Biochemist: The target is sodium/calcium exchanger regulatory protein 1-like, from a gastropod: MALEEIKKKFGGKWKLDRSENFEDFLKEVGANVVMRKLAATSSPEMTISVEGDVIKIVIKSLVMTREENIKLGEEYESEMRGVKLSNVMVYEDGKLKIKSDPITSGYKAQQLDRDVVDGELVQVIKCGDVVCTRIFKKIE

The starting nanobody, numbered sequentially, is: QVQLQESGGGLVQAGGSLRLSCAASGSDISNYLMGWYRQAPGKQREFVAISALRAALYAGSVKGRFTISRDNAKNTVYLQMNSLEPEDTAVYYCNVELLLGDYWGQGTQVTVSA

Structure prediction before any mutation:
């Protein structure tokens, strides 16, 4: 079943190792200079678990603490710094894919994909014309 | 729709202390970046301090003298200002960082006399 595959492939505790275009992504989403510097020096820890039919993702960093409890294919709302988003996660082609559409006017849609390649979690975020890649290494 | 209200400003002698408060309403601030900026007459607004969720950052001119803290239960951010100097005289503004712009309070005047 997809949930068992997700638990095996993505489950565990992950630590950010490196990023590409993260400062450009932060500019694209409107972060100011102070926020960009603070976020760029942050090294988030991400914990992914599967409990029943719920995928739980906890992200802790200097700038953010988030917990999301996600059922595949079901719409859920989230908020990031005053912007509300409507999100749907699907599992396709071995990847967790989240499409996020703004509820708040003036914000851009996002696509976030997560895969595990050679033991590293590869997160790709697309927003507008910017593509940001963040690579996490497993620490548990 | 976050609304910010600063308080605690006033007149103090050099070497004295003040504690500024910023009460937020309209949204829970526990997951937001909250900060303090200040503006002296004829000068640009400058960064003072920012409270991240697990750390704080300070401008070099206030480091060691000012401390930012928050009380999420009261939806409030504080700036403790010790060893005040006349150069700290300014209007102090509370700020919340949002993706589509910032919310600012109306400011509170701090005046440090020699």
């Amino acid at each position: 079943m997809a949930l068992e595959e997700i638990k095996k492939k993505f489950g565990g505790k992950w630590k950010l190792d490196r990023s590409e275009n993260f400062e450009d992504f932060l500019k694209e989403v409107g972060a100011n200079v102070v926020m960009r510097k603070l976020a760029a020096t942050s090294s988030p820890e991400m914990t992914i678990s599967v409990e029943g039919d719920v995928i739980k993702i906890v992200i802790k960093s200097l700038v953010m603490t988030r917990e999301e409890n996600i059922k595949l294919g079901e719409e859920y709302e989230s908020e990031m710094r005053g912007v509300k988003l409507s999100n749907v996660m699907v599992y396709e082609d071995g990847k967790l894919k989240i499409k996020s559409d703004p509820i708040t006017s003036g914000y851009k849609a996002q696509q976030l994909d997560r895969d595990v390649v050679d033991g590293e979690l590869v997160q790709v975020i697309k927003c507008g014309d910017v593509v940001c890649t963040r690579i996490f290494k497993k620490i548990e | 729709q976050v609304q910010l209200q600063e308080s605690g400003g006033g007149l103090v002698q050099a070497g004295g202390s003040l504690r500024l408060s910023c009460a937020a309403s309209g949204s829970d601030i526990s997951n937001y970046l909250m900060g303090w900026y200040r503006q002296a007459p004829g000068k640009q607004r400058e960064f003072v301090a920012i409270s991240a969720l697990r750390a704080a950052l300070y401008a070099g001119s206030v480091k060691g003298r000012f401390t930012i803290s928050r009380d999420n239960a009261k939806n409030t951010v504080y700036l403790q200002m010790n060893s005040l100097e006349p150069e700290d005289t300014a209007v102090y503004y509370c700020n919340v960082e949002l993706l589509l712009g910032d919310y600012w309070g109306q400011g509170t005047q701090v005046t440090v006399s020699a």

Structural biologist: All structures and outcomes here are computed predictions, untested by experiment.

Biochemist: Would threonine in place of the binder's Leu57, in CDR2, hurt its predicted grip?

Structural biologist: Yes, it would weaken it. Neither version docks convincingly, so contacts offer no explanation.

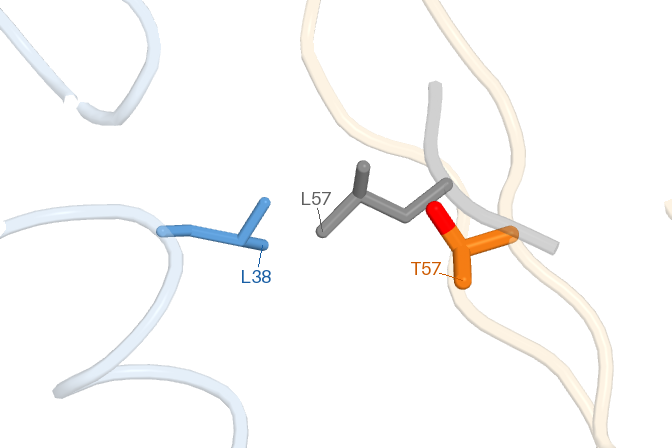
Threonine in place of Leu57 near target Leu38, with the old side chain gray, the new orange and the target blue. The close-ups each come from a single predicted structure, whose polar contacts are dashed; the text goes by what most predictions agree on, which may be fewer bonds.

Biochemist: Will the target be bound less tightly with arginine in place of Leu100, in CDR3?

Structural biologist: Yes, less tightly, by prediction. The binder's position is uncertain before and after.

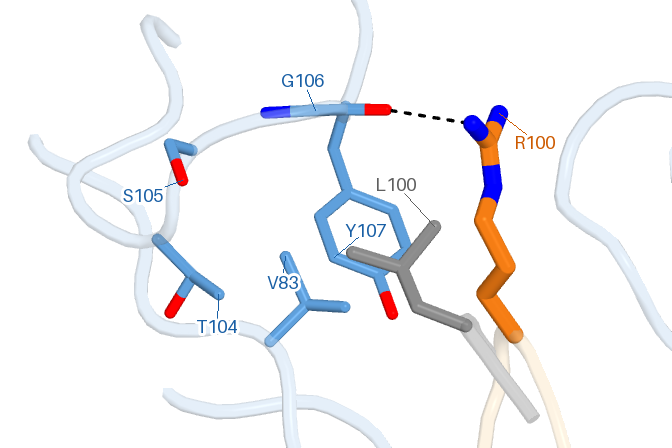
Arginine in place of Leu100, near target Val83 and Tyr107.

Biochemist: Does leucine in place of Ala52 in CDR2, with phenylalanine in place of Leu99 in CDR3, compromise recognition?

Structural biologist: Yes, predicted recognition suffers. With docking still unreliable, neither substitution can be singled out.

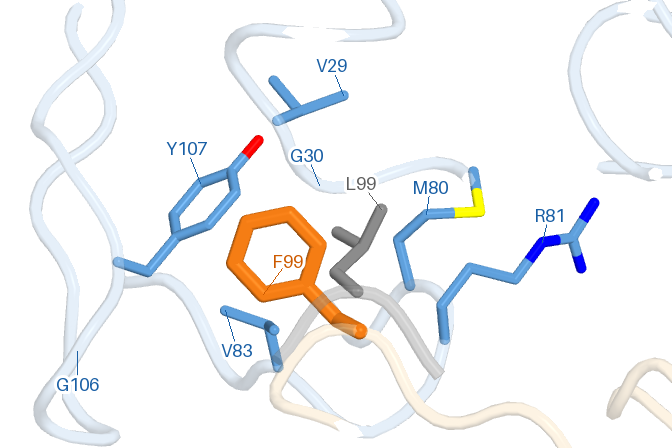
Phenylalanine in place of Leu99, near target Met80, Val83 and Tyr107.

Biochemist: What does threonine in place of Ile50, in CDR2, do to affinity?

Structural biologist: It raises predicted affinity greatly, and this mutant becomes the baseline. The binder now docks convincingly, with Thr50 against Val34 in a target helix. A smaller, more polar side chain may let the surfaces settle together.

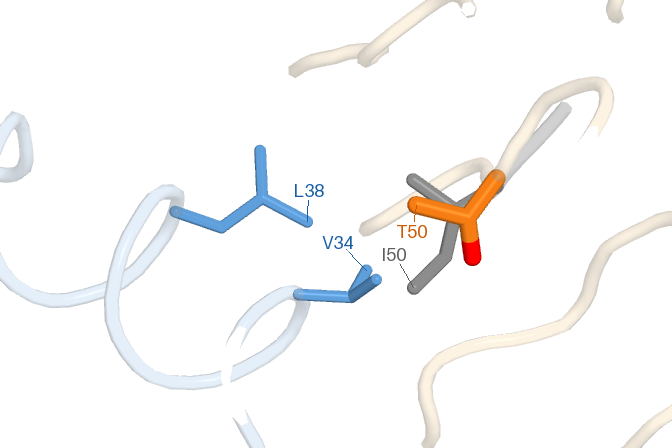
Threonine in place of Ile50, near target Val34 and Leu38.

Biochemist: Next come lysine in place of Arg54 and aspartate in place of Glu97. In CDR2, Arg54 lies against target Leu62 and hydrogen-bonds to Thr65 and the backbone of Ser61, Leu62 and Met64. In CDR3, Glu97 bonds to target Asn32. Do they undermine the baseline?

Structural biologist: Yes, predicted binding weakens. Asp97 still reaches Asn32, but Lys54 keeps only the Leu62 contacts. Its amine probably cannot reproduce arginine's spread of hydrogen bonds, though the aspartate may also matter.

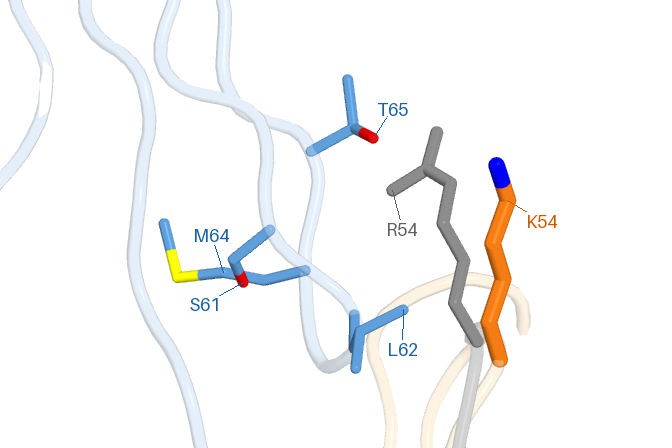
Lysine in place of Arg54, near target Ser61, Leu62, Met64 and Thr65.

Biochemist: Leu99 nestles among target Ala31, Met80, Arg81, Val83 and Tyr107, with a backbone bond to Arg81. True or false: aspartate in place of Leu99 would favor binding.

Structural biologist: False; predicted binding falls sharply, and the docking becomes unreliable. Burying a charge in that largely greasy pocket is probably costly.

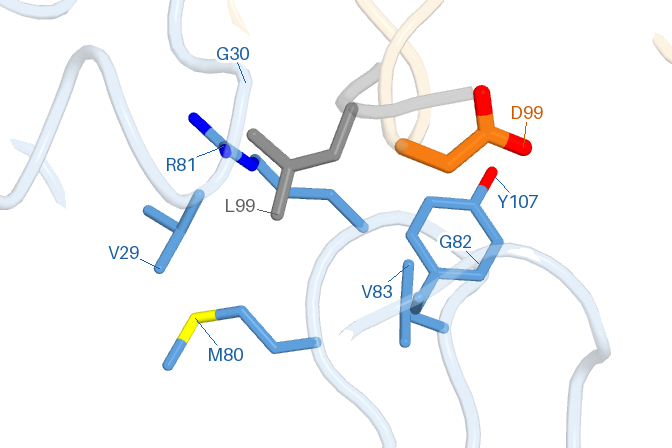
Aspartate in place of Leu99, near target Met80, Arg81, Val83 and Tyr107.

Biochemist: Ser30, in CDR1, has no lasting target contact. Would isoleucine in place of Ser30 hurt the grip?

Structural biologist: No, it improves the predicted grip and joins the baseline. Ile30 makes no steady contact either, but Leu33 now meets target Val63, while Glu97 and Asp102 gain contacts with target Asn32. The effect seems indirect, perhaps through loop shape.

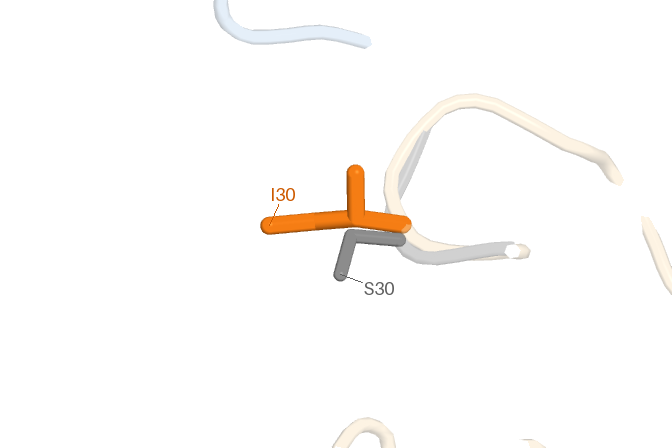
Isoleucine in place of Ser30, with no target residue close enough to draw.

Biochemist: Tyr32, also in CDR1, hydrogen-bonds to target Glu79 and leans on Arg81. Will binding be less tight with isoleucine in place of Tyr32?

Structural biologist: Yes, it is predicted to loosen. Ile32 still touches Arg81 but has no hydroxyl for Glu79, which likely explains the loss.

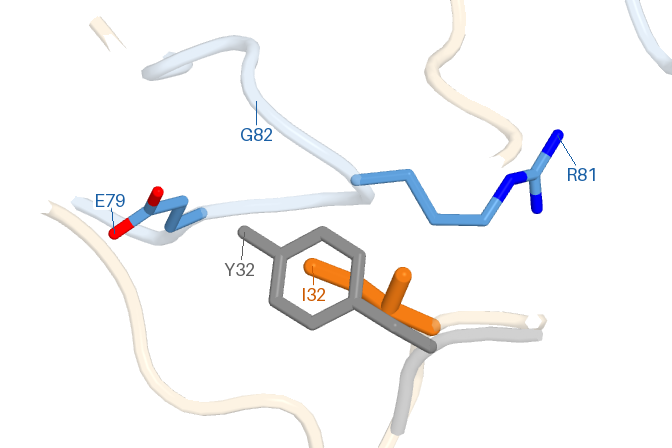
Isoleucine in place of Tyr32, near target Glu79 and Arg81.

Biochemist: Thr50 touches target Val34, and Leu53, in CDR2, touches target Met64 and Thr65. Does isoleucine in place of Thr50, with tyrosine in place of Leu53, compromise recognition?

Structural biologist: Yes, severely, in the prediction. Tyr53 spreads across target Leu62 to Thr65 and Ile50 still meets Val34, but the binder's Leu33 and Phe47 lose Val34. Undoing the earlier gain at 50 plausibly contributes, although the tyrosine's share is unknown.

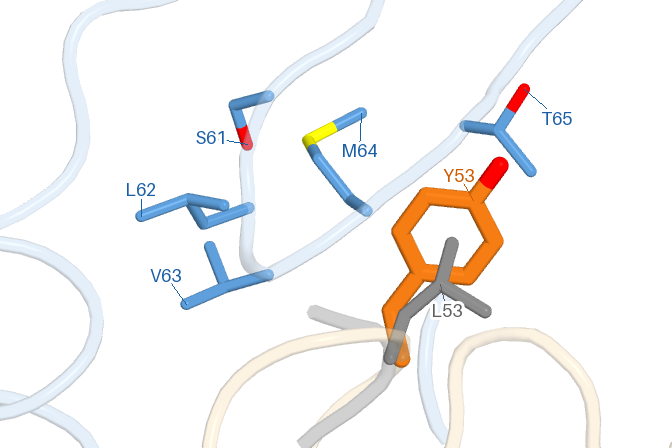
Tyrosine in place of Leu53, near target Leu62, Val63, Met64 and Thr65.

Biochemist: The binder's Met34, in CDR1, has no steady contact, and Asn95, in CDR3, only grazes target Asn32. What do isoleucine in place of Met34 and threonine in place of Asn95 do to affinity?

Structural biologist: They raise predicted affinity, and both enter the baseline. Neither steadily touches the target, though Leu99 gains target Gly30. These beta-branched residues may stabilize the strands supporting the loops, but their contributions cannot be separated.

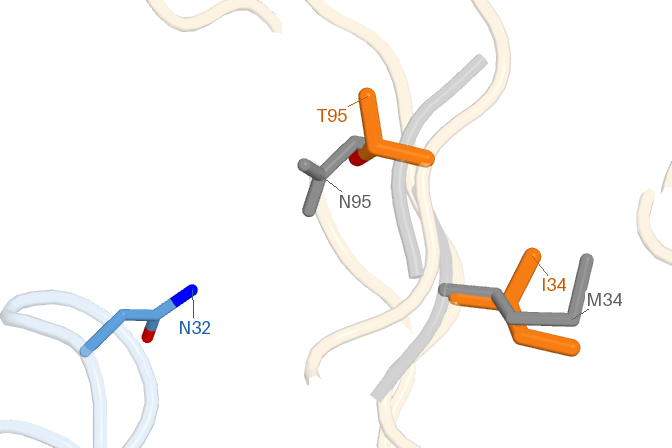
Threonine in place of Asn95 and isoleucine in place of Met34, with target Asn32.

Biochemist: Asn31, in CDR1, rests on target Met64 and bonds to the Thr65 backbone. Does serine in place of Asn31 undermine the baseline?

Structural biologist: Yes, modelled binding declines. Ser31 loses both contacts and merely brushes target Arg81; it is probably too short.

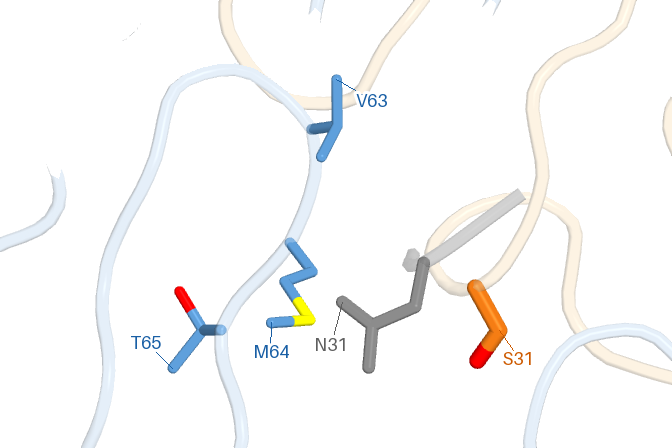
Serine in place of Asn31, near target Met64 and Thr65.

Biochemist: Leu100 sits against target Val83 and Tyr107. True or false: lysine in place of Leu100 would favor binding.

Structural biologist: False; it is predicted to disfavor it. Lys100 keeps Val83 but loses Tyr107. Together with the earlier arginine, this suggests positive charge suits this hydrophobic patch poorly.

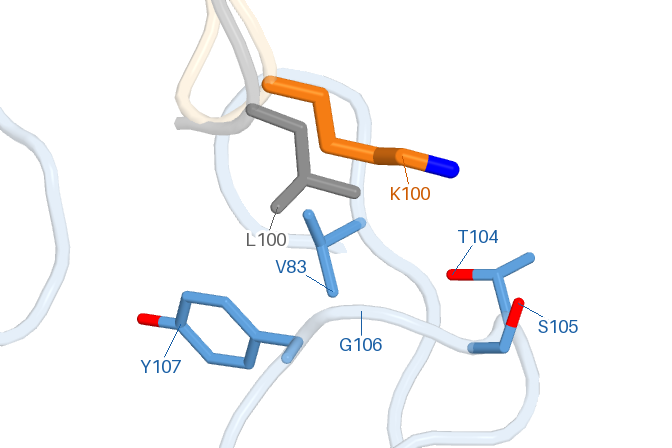
Lysine in place of Leu100, near target Val83 and Tyr107.

Biochemist: Arg54 retains its hydrogen bonds, while Glu97 now contacts target Asn32 and Met35 and forms a salt bridge with Arg81. Would tyrosine in place of Arg54, with tryptophan in place of Glu97, hurt the grip?

Structural biologist: Yes, the predicted grip weakens greatly. Tyr54 holds only target Leu62, and Trp97 lies on target Val34 and Met35, without the salt bridge or Asn32 bond. Aromatic bulk apparently cannot replace these polar links, though either substitution could dominate.

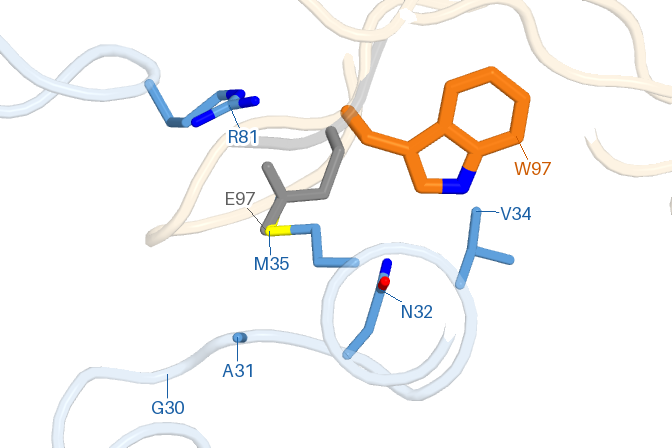
Tryptophan in place of Glu97, near target Asn32, Val34, Met35 and Arg81.

Biochemist: Leu99 fills its pocket, now including target Val29, and Asp102, in CDR3, hydrogen-bonds to target Asn32. Will binding be less tight with glutamate in place of Leu99 and histidine in place of Asp102?

Structural biologist: Yes, far less tight, as modelled. Glu99 gains a salt bridge to target Arg81 but loses Val29, Gly30, Met80 and Tyr107. His102 touches Asn32 without bonding. The earlier aspartate makes charge at 99 a likely cause, though histidine may add to it.

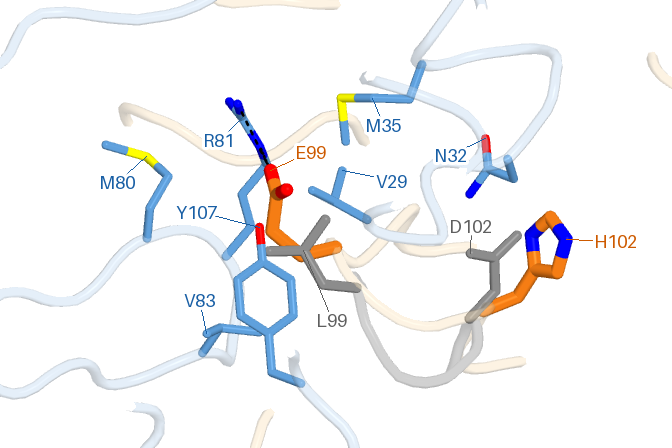
Glutamate in place of Leu99 and histidine in place of Asp102, near target Asn32, Arg81 and Val83.

Biochemist: Leu33, in CDR1, touches target Val34, Met35, Leu38 and Val63, and Leu100 still meets Val83 and Tyr107. Does isoleucine in place of Leu33, with tyrosine in place of Leu100, compromise recognition?

Structural biologist: Yes, predicted recognition drops steeply. Ile33 loses Val34. Tyr100 keeps Tyr107 but trades Val83 for target Glu28, Val29 and Gly30, while Glu97 loses Met35. Either change of shape could be unseating the loops.

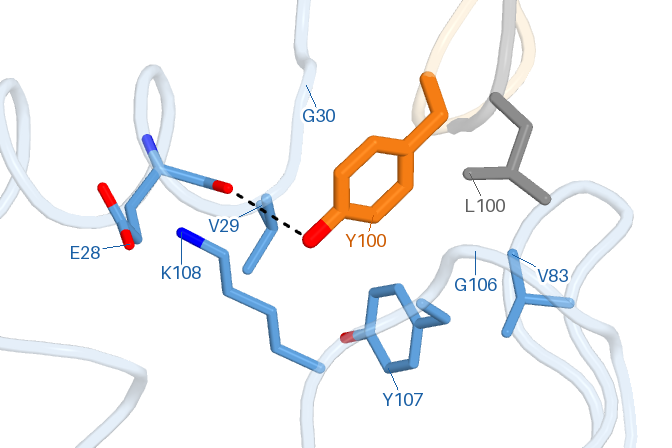
Tyrosine in place of Leu100, near target Glu28, Val29, Gly30 and Tyr107.

Biochemist: Which design comes out best?

Structural biologist: The baseline carrying Ile30, Ile34, Thr50 and Thr95, predicted to bind far better than the start: QVQLQESGGGLVQAGGSLRLSCAASGSDIINYLIGWYRQAPGKQREFVATSALRAALYAGSVKGRFTISRDNAKNTVYLQMNSLEPEDTAVYYCTVELLLGDYWGQGTQVTVSA

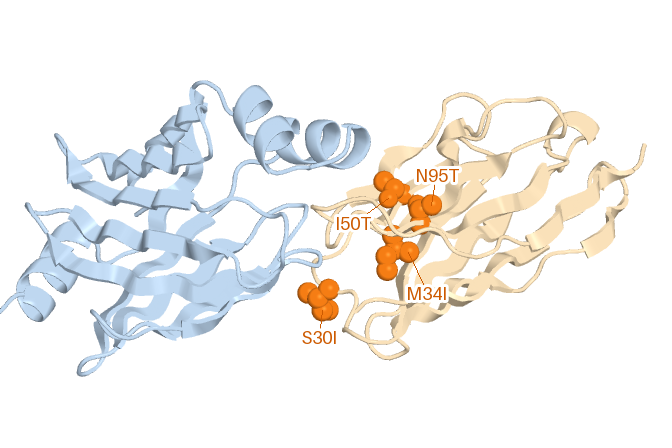
The final complex, with the target pale blue, the binder pale orange and substituted side chains as orange spheres.

Biochemist: So what does this target want from a binder?

Structural biologist: The predictions favor hydrophobic packing flanked by specific polar bonds. Leucines at 99 and 100 cover the patch around target Val83 and Tyr107, while Leu33, Phe47 and the small Thr50 meet the helix bearing target Val34.

For polar links, they favor an amide at 31 for the target's Thr65 backbone, tyrosine at 32 for Glu79, and arginine at 54 for the stretch from Ser61 to Thr65. Glu97 and Asp102 supply acids for target Asn32, with Glu97 also pairing with Arg81, although 54, 97 and 102 are only varied in combinations. Away from direct contact, they favor Ile30 and the Ile34 and Thr95 pair.

They argue against charge at 99, positive charge at 100, isoleucine at 50, and trading the polar links for shorter or bulkier side chains.